User: The target is glutaredoxin from Xanthomonadales.

Target sequence: MDVVDEIKAIVAAHPIVLFMKGTPEFPTCGFSDRAVKALEAAGAVFHPVNVLADPRIRAGLPHYSNWPTFPQLFLLGEFIGGCDIVEDLHAAGELKRMAAEVAGADS

Starting binder: PLLAYLSPEAQFLFLFRIFLRILEKLASPETVRRFRRKFRRKLREMRRRLAAGEDAREVLQYYRQKANEEYRRIRQEVRAQ

This is the structural model for those sequences.
């Protein structure tokens, strides 16, 4: 299976996807940790993907999203941004609002 | 619903609205107006490239990157104030 097809399937299957280094319980990168904390503080239900556990996804995702770093947040299949975007969305109250909207949809 | 089923223009406009909502709460009205002007220019460029027959996925990916770069630049300006 082509890694691009795998990435497409993942972001299509979940309203909110966070590609990160480590897991929400044990993040290995400060930026990934900050993104997880913002999502959790917003009450967002999200699907984490640990790119350290899948070198093909780690290598392929920057080409798919055209974004070189981690974490990477996808909302409704669309790449939104990295850690700084996630934190800005949280600070603006938009992360909580968006998470509530997608939780109300039949995901 | 999944945004991947929307036209490239609609997907780009979705990203613009996300960034705009953030900036309207965190930046000055002048900064917001500047972001809107630069975004509209990018949208016109994108439309011309799509009309010229360029690959929709490649064009969308290019303009997503440009929008993210512009947002980050403005974000740094806001922090510097």
């Amino acid at each position: 299976m082509d890694v691009v097809d795998e990435i497409k399937a993942i972001v299509a299957a979940h309203p909110i996807v966070l590609f990160m280094k480590g897991t929400p319980e044990f993040p290995t990168c400060g930026f990934s940790d900050r993104a997880v904390k913002a999502l959790e503080a917003a009450g967002a239900v999200f699907h984490p993907v640990n790119v350290l556990a899948d070198p093909r996804i780690r290598a392929g995702l920057p080409h798919y999203s055209n974004w070189p770093t981690f974490p990477q947040l996808f909302l409704l299949g669309e790449f939104i941004g990295g850690c700084d975007i996630v934190e800005d969305l949280h600070a603006a109250g938009e992360l909580k609002r968006m998470a509530a909207e997608v939780a109300g949809a039949d995901s | 619903p999944l945004l991947a089923y929307l036209s490239p223009e609609a997907q780009f406009l979705f990203l613009f609205r996300i960034f705009l909502r953030i900036l309207e709460k965190l930046a000055s009205p002048e900064t917001v107006r500047r972001f809107r002007r630069k975004f509209r220019r990018k949208l016109r460029e994108m439309r011309r490239r799509l009309a010229a027959g360029e690959d929709a996925r490649e064009v969308l990916q290019y303009y997503r990157q440009k929008a993210n770069e512009e947002y980050r630049r403005i974000r740094q300006e806001v922090r510097a104030q």

The structures and binding effects discussed here may be plausible, but all are computed, not measured.

What does L3E/F14L do to the binder? Its loop residue L3 touches target L76 and E78, with a backbone hydrogen bond to L76, while F14 in helix 1 rests on target L75 and I80.

Advisor: This design is inferior to the start by the score, and no reliable pose emerges. E3 may repel target E78, or the smaller L14 may cover the hydrophobic patch less well.

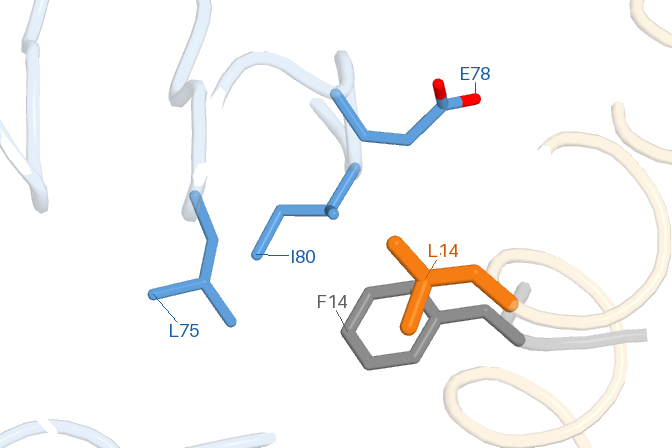
F14L beside target L75, E78 and I80, with the old side chain gray, the new one orange and the target's residues blue. The close-ups each come from a single predicted structure, whose polar contacts are dashed; the text counts only contacts that most of the models share.

User: What about R21E/I22H? In helix 1, R21 forms a salt bridge with target E94, and I22 contacts target D88 and L89.

Advisor: By the score it is inferior, so the start remains the current lead. Its placement is uncertain, but an acid facing target E94 and a polar ring against L89 could each be unfavorable.

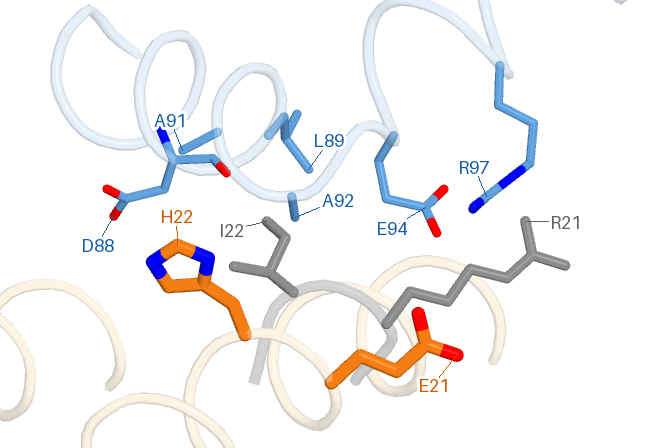
R21E/I22H near target D88, L89, A92, E94 and R97.

User: And Q11R? Q11, in helix 1, only grazes target E78.

Advisor: It is superior by the score and becomes the current lead. R11 forms a salt bridge with E78, probably helped by its length and positive charge.

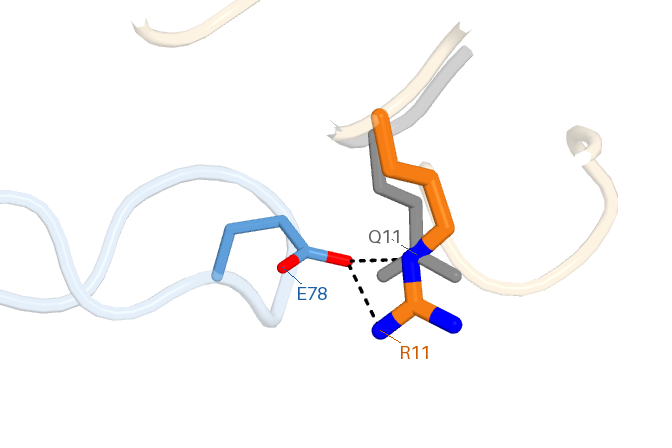
Q11R beside target E78.

User: In helix 3, Q61 hydrogen-bonds to the backbone of target Y64. How does Q61L fare?

Advisor: The score rates it superior, and it is carried forward. L61 lies against target N66 and hydrogen-bonds to it through its backbone. Binder R64 gains contacts with target S65 and F79, and binder R75 pairs with target D84, suggesting that the whole helix seats better.

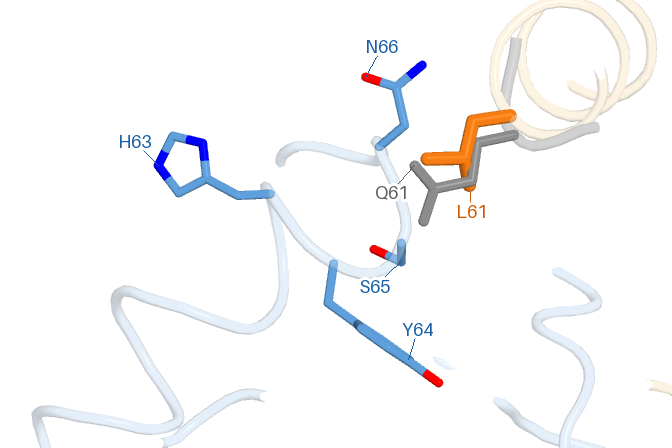
Q61L with target H63, Y64, S65 and N66.

User: What happens with F14I, where the phenylalanine covers target L75 and I80?

Advisor: The design is far inferior by the score and has no dependable pose. Isoleucine is also hydrophobic, so this patch seems to need the size or flat shape of the ring.

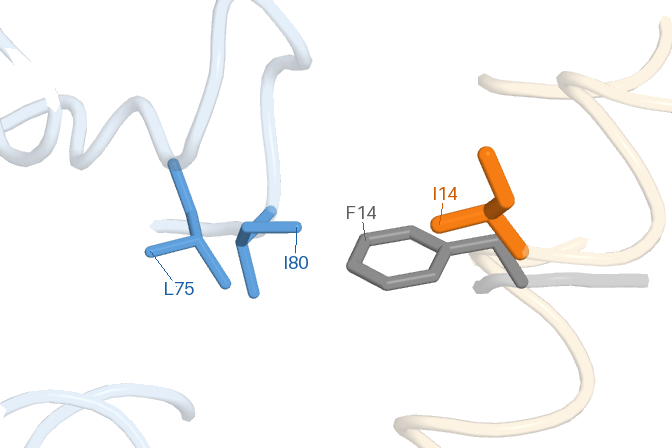
F14I beside target L75 and I80.

User: Consider L2Y/K25Q. Loop residue L2 touches target A12. K25, in helix 1, contacts target A92, hydrogen-bonds to its backbone and pairs with E94.

Advisor: This pair is inferior by the score. Y2 has no lasting contact, and Q25 keeps the A92 interactions without the salt bridge. Either loss could contribute.

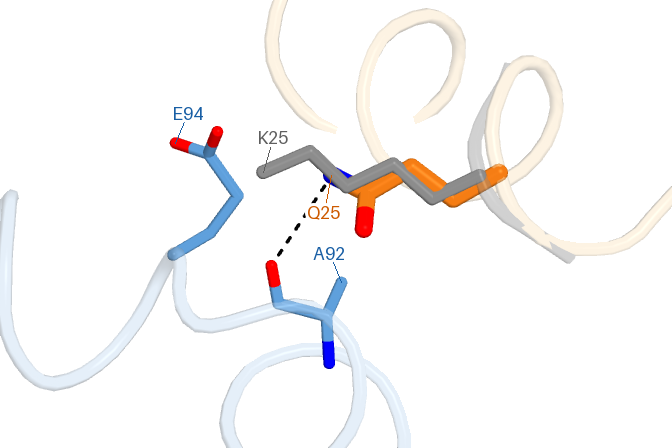
K25Q near target A92 and E94.

User: L60, in helix 3, hardly reaches target E78. What does L60A do?

Advisor: It scores as inferior to the current lead. A60 makes no steady contact, and the binder's L61 and R75 lose their bonds to target N66 and D84, respectively. The leucine may help position the helix.

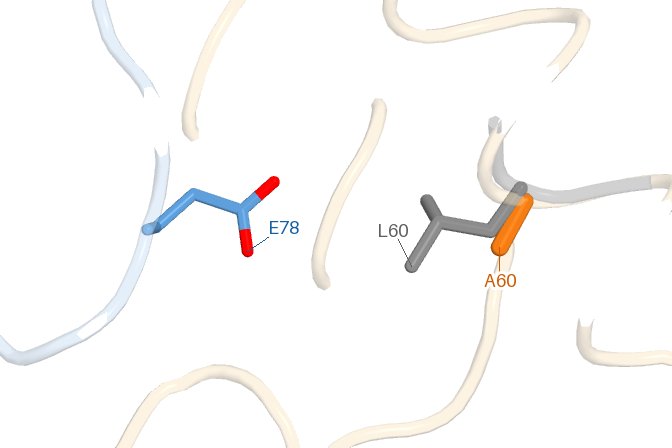
L60A near target E78.

User: And Y71H? This helix 3 tyrosine rests on target I85 and D88 and hydrogen-bonds to D88.

Advisor: By the score it is far inferior, with no trustworthy pose. The shorter, more polar histidine probably cannot both cover I85 and reach D88.

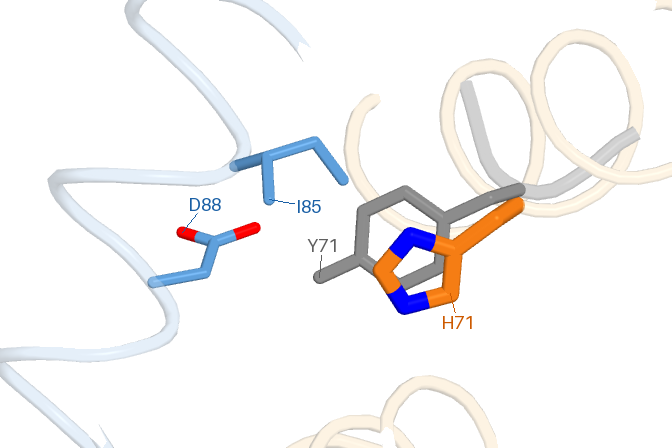
Y71H, superimposed on the earlier pose, beside target I85 and D88.

User: How about R11Q/R64Q? Both arginines form salt bridges with target E78, and R64, in helix 3, also touches target F79 and the S65 backbone.

Advisor: The result is inferior by the score. Q64 hydrogen-bonds to E78, while Q11 merely brushes it. Losing both salt bridges at once is a likely cause.

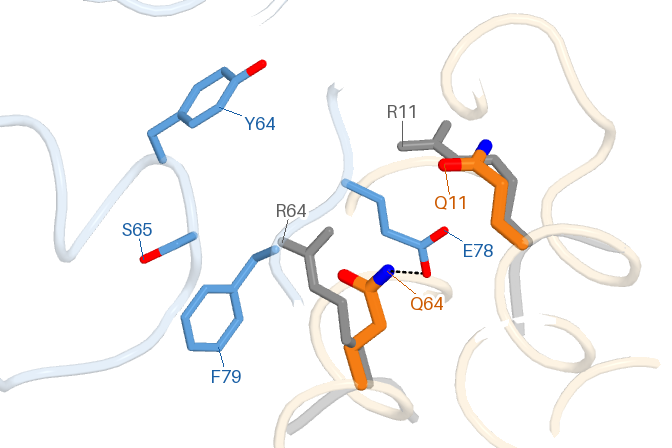
R11Q/R64Q with target Y64, S65, E78 and F79.

User: What of K25P/R64Q? K25 engages target A92 and E94, and R64 engages target S65, E78 and F79.

Advisor: The score marks it far inferior. Q64 again hydrogen-bonds to E78, but P25 loses contact, and neighboring L26 leaves target D88. Proline may distort helix 1, though its effect is not isolated.

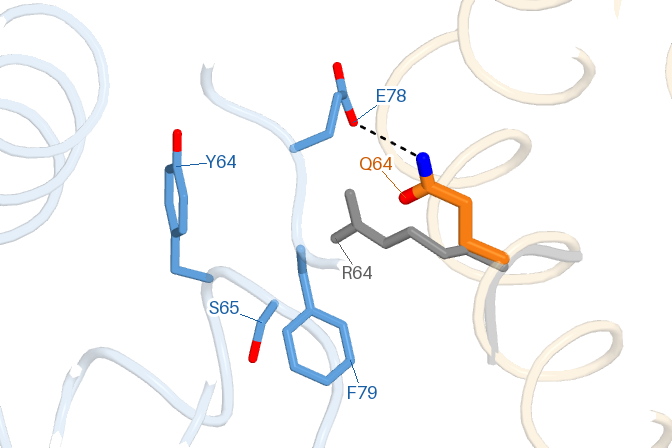
R64Q with target Y64, S65, E78 and F79.

User: Take R64L/R75D. R64 pairs with target E78, and R75, also in helix 3, with target D84 and D88.

Advisor: This design is far inferior by the score, and its pose is unresolved. Both mutations remove salt bridges, and D75 would bring negative charge to an already acidic surface.

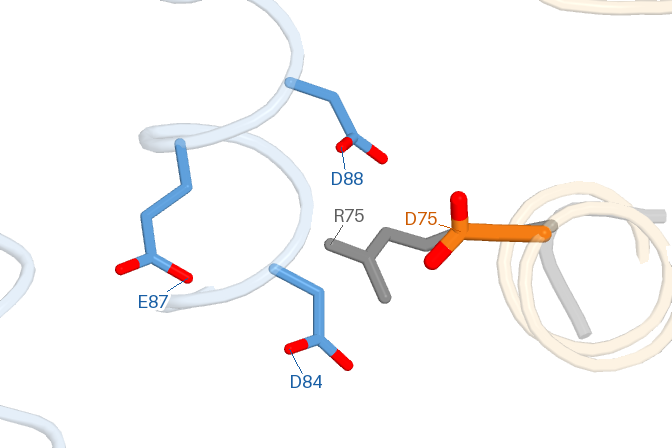
R75D near target D84, E87 and D88.

User: And R21E/R75Y? R21 lies against target E94, near R97, while R75 bridges target D84 and D88.

Advisor: It is far inferior to the current lead by the score, without a credible pose. Tyrosine cannot replace those salt bridges, and E21 may repel target E94, so either mutation could be responsible.

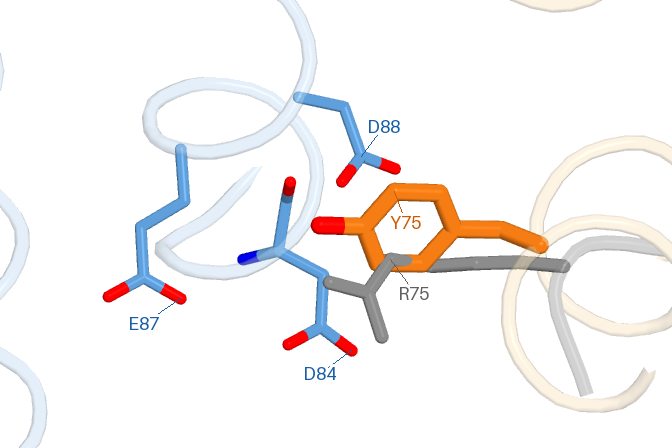
R75Y, superimposed on the earlier pose, near target D84, E87 and D88.

User: What comes of I22T/R64Q? I22 sits on target D88 and L89, and R64 meets target S65, E78 and F79.

Advisor: Superior by the score, this becomes the current lead. T22 keeps both contacts and adds target A92, Q64 hydrogen-bonds to E78, and binder N68 reaches the backbone of target I80. The smaller threonine may suit this partly polar spot, while R11 still offers E78 a positive partner. Neither mutation can take sole credit.

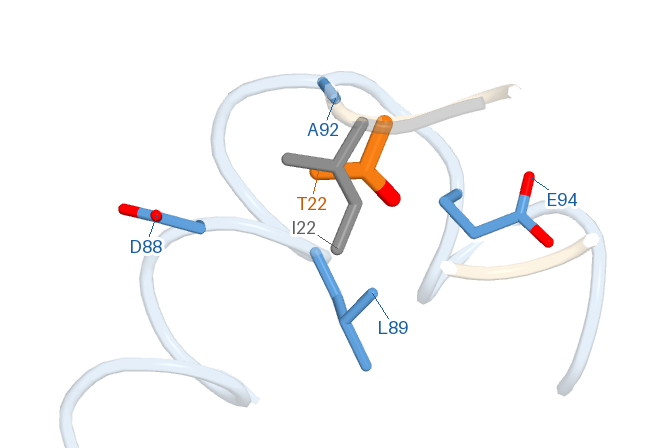
I22T among target D88, L89, A92 and E94.

User: L15, in helix 1, contacts target I80. How does L15P do?

Advisor: It comes out far inferior by the score. P15 still touches I80, but helix 3 loses contacts with target W67 and I80. Proline lacks the backbone NH that a helix uses, so it may disturb how the helices sit together.

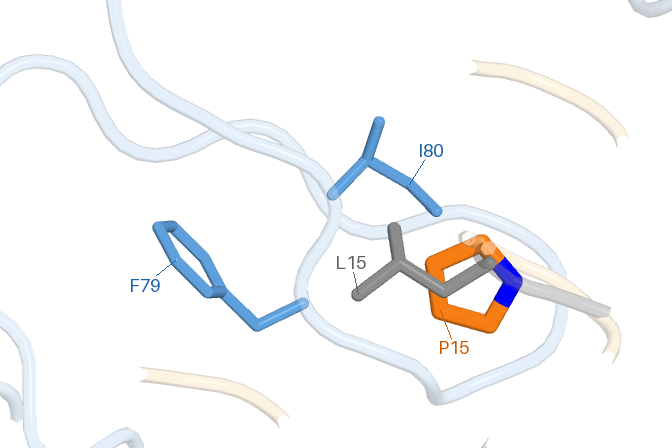
L15P beside target F79 and I80.

User: What about L6R/N68R? Loop residue L6 has no stable target contact. N68, in helix 3, touches target W67 and hydrogen-bonds to the I80 backbone.

Advisor: The pair is superior by the score, and both mutations are kept. R68 lies against target W67, F79 and I85 and hydrogen-bonds to the F79 backbone, while R6 makes no steady contact. Arginine's long chain and polar tip plausibly suit the site at 68, although that mutation is not tested alone.

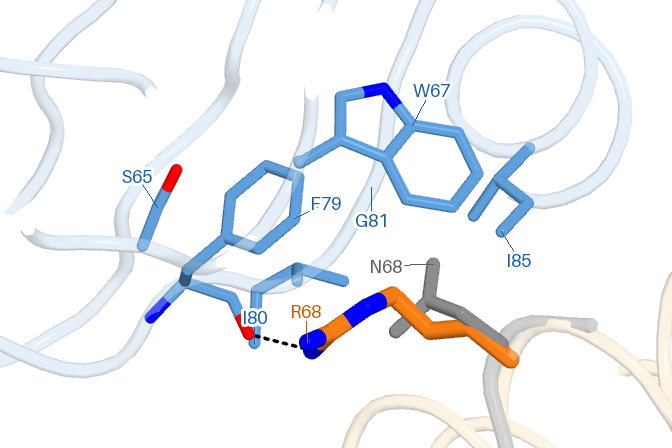
N68R among target W67, F79, I80 and I85.

User: And R57K/R68G? In helix 3, R57 hydrogen-bonds to the backbone of target Y64, and R68 contacts target W67, F79 and I85.

Advisor: The score finds it inferior. K57 loses the hydrogen bond and sits near the like-charged target K8. G68 loses its contacts, and glycine may also loosen the helix.

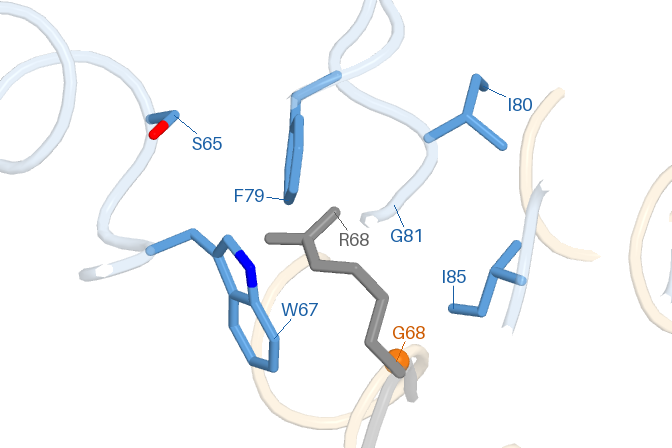
R68G near target W67, F79, I80 and I85.

User: Neither L2 in the loop nor R73 in helix 3 steadily touches the target in the current lead. What does L2Y/R73E do?

Advisor: The two designs are about level by the score, so the current lead stays. Y2 touches target L76, and E73 stays clear of the interface. Both positions appear peripheral.

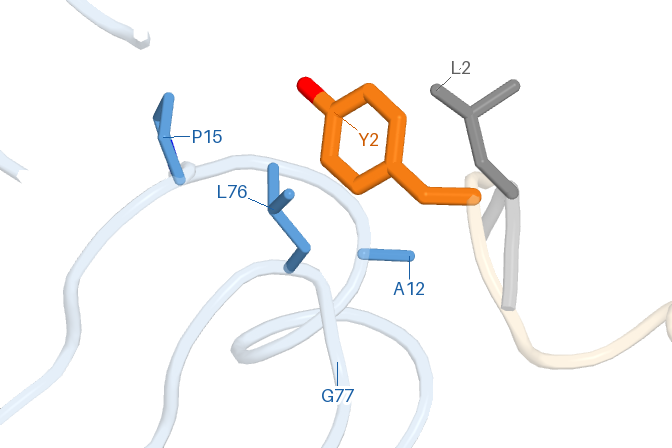
L2Y near target A12, P15, L76 and G77.

User: How does L3G/T22I fare? L3 rests on target E78, and T22 on target D88, L89 and A92.

Advisor: It is inferior by the score. G3 only skims target L76, while I22 touches the same three residues as threonine. Binder R6 gains a salt bridge with target E78, but binder L26 leaves target D88. A looser loop or the bulkier isoleucine could explain the result.

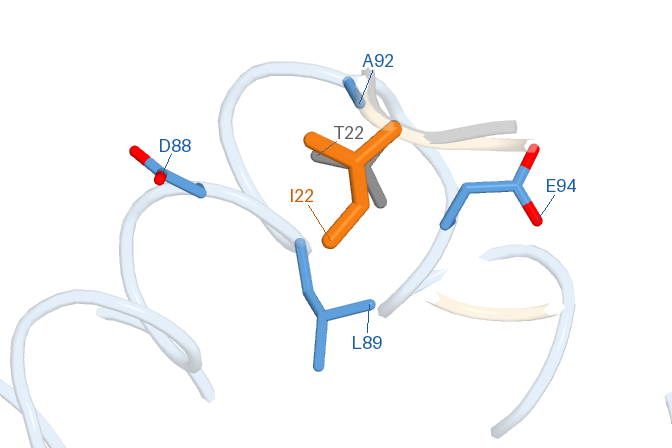
T22I among target D88, L89, A92 and E94.

User: And K25V? In the current lead, K25 simply leans on target A92.

Advisor: By the score it is essentially unchanged, and the mutation is not kept. V25 also touches A92, suggesting that the charge matters little in this design.

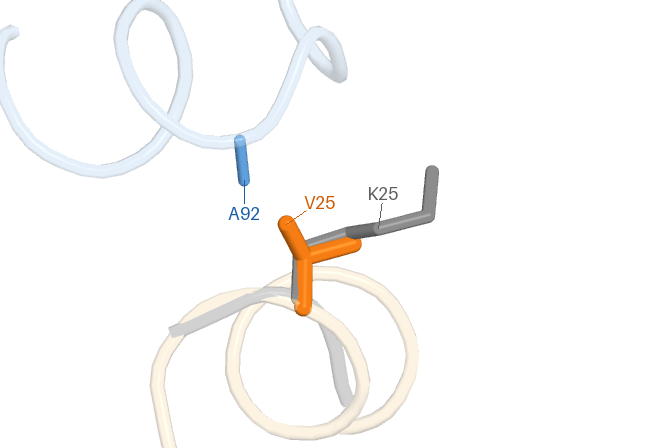
K25V beside target A92.

User: Which design is best overall?

Advisor: The one carrying L6R/Q11R/I22T/Q61L/R64Q/N68R. It is far superior to the start by the score, and its interface is predicted with confidence.

Final binder: PLLAYRSPEARFLFLFRIFLRTLEKLASPETVRRFRRKFRRKLREMRRRLAAGEDAREVLLYYQQKAREEYRRIRQEVRAQ

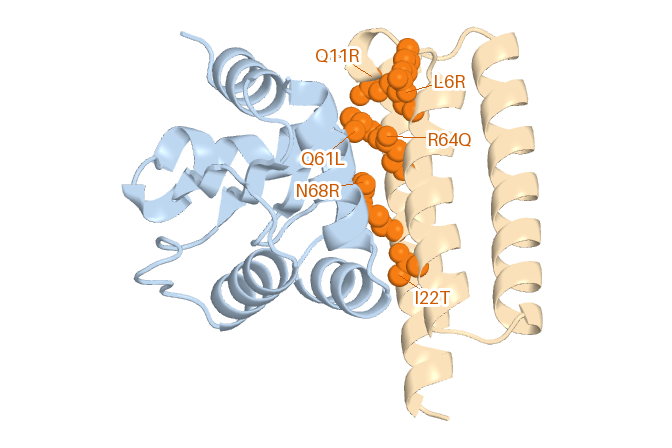
The final complex, with the target pale blue, the binder pale orange and side chains that differ from the start as orange spheres.

User: What does this target want from a binder?

Advisor: The predictions favor hydrophobic contacts bordered by positive charge. On binder helix 1, aromatic F14 covers target L75 and L76, while L15, I18 and F19 supply nonpolar packing around target I80, I85 and M98. Small T22 fits beside target L89 and A92. On binder helix 3, they favor leucine at 60 and 61, a long arginine at 68 against target W67 and F79, and tyrosine at 71 to cover target I85 and hydrogen-bond to D88.

The target's acids are met by binder arginines: R11 for E78, R21 for E94, R72 for D84, and R75 and R79 for D88. With R11 present, neutral glutamine can serve at binder position 64. The predictions argue against smaller replacements for binder F14 or Y71, proline in helix 1 and leaving target E78 without a positive partner. Acids at binder positions 21 and 75 and glycine at 3 and 68 also look unfavorable, though that evidence comes only from paired mutations.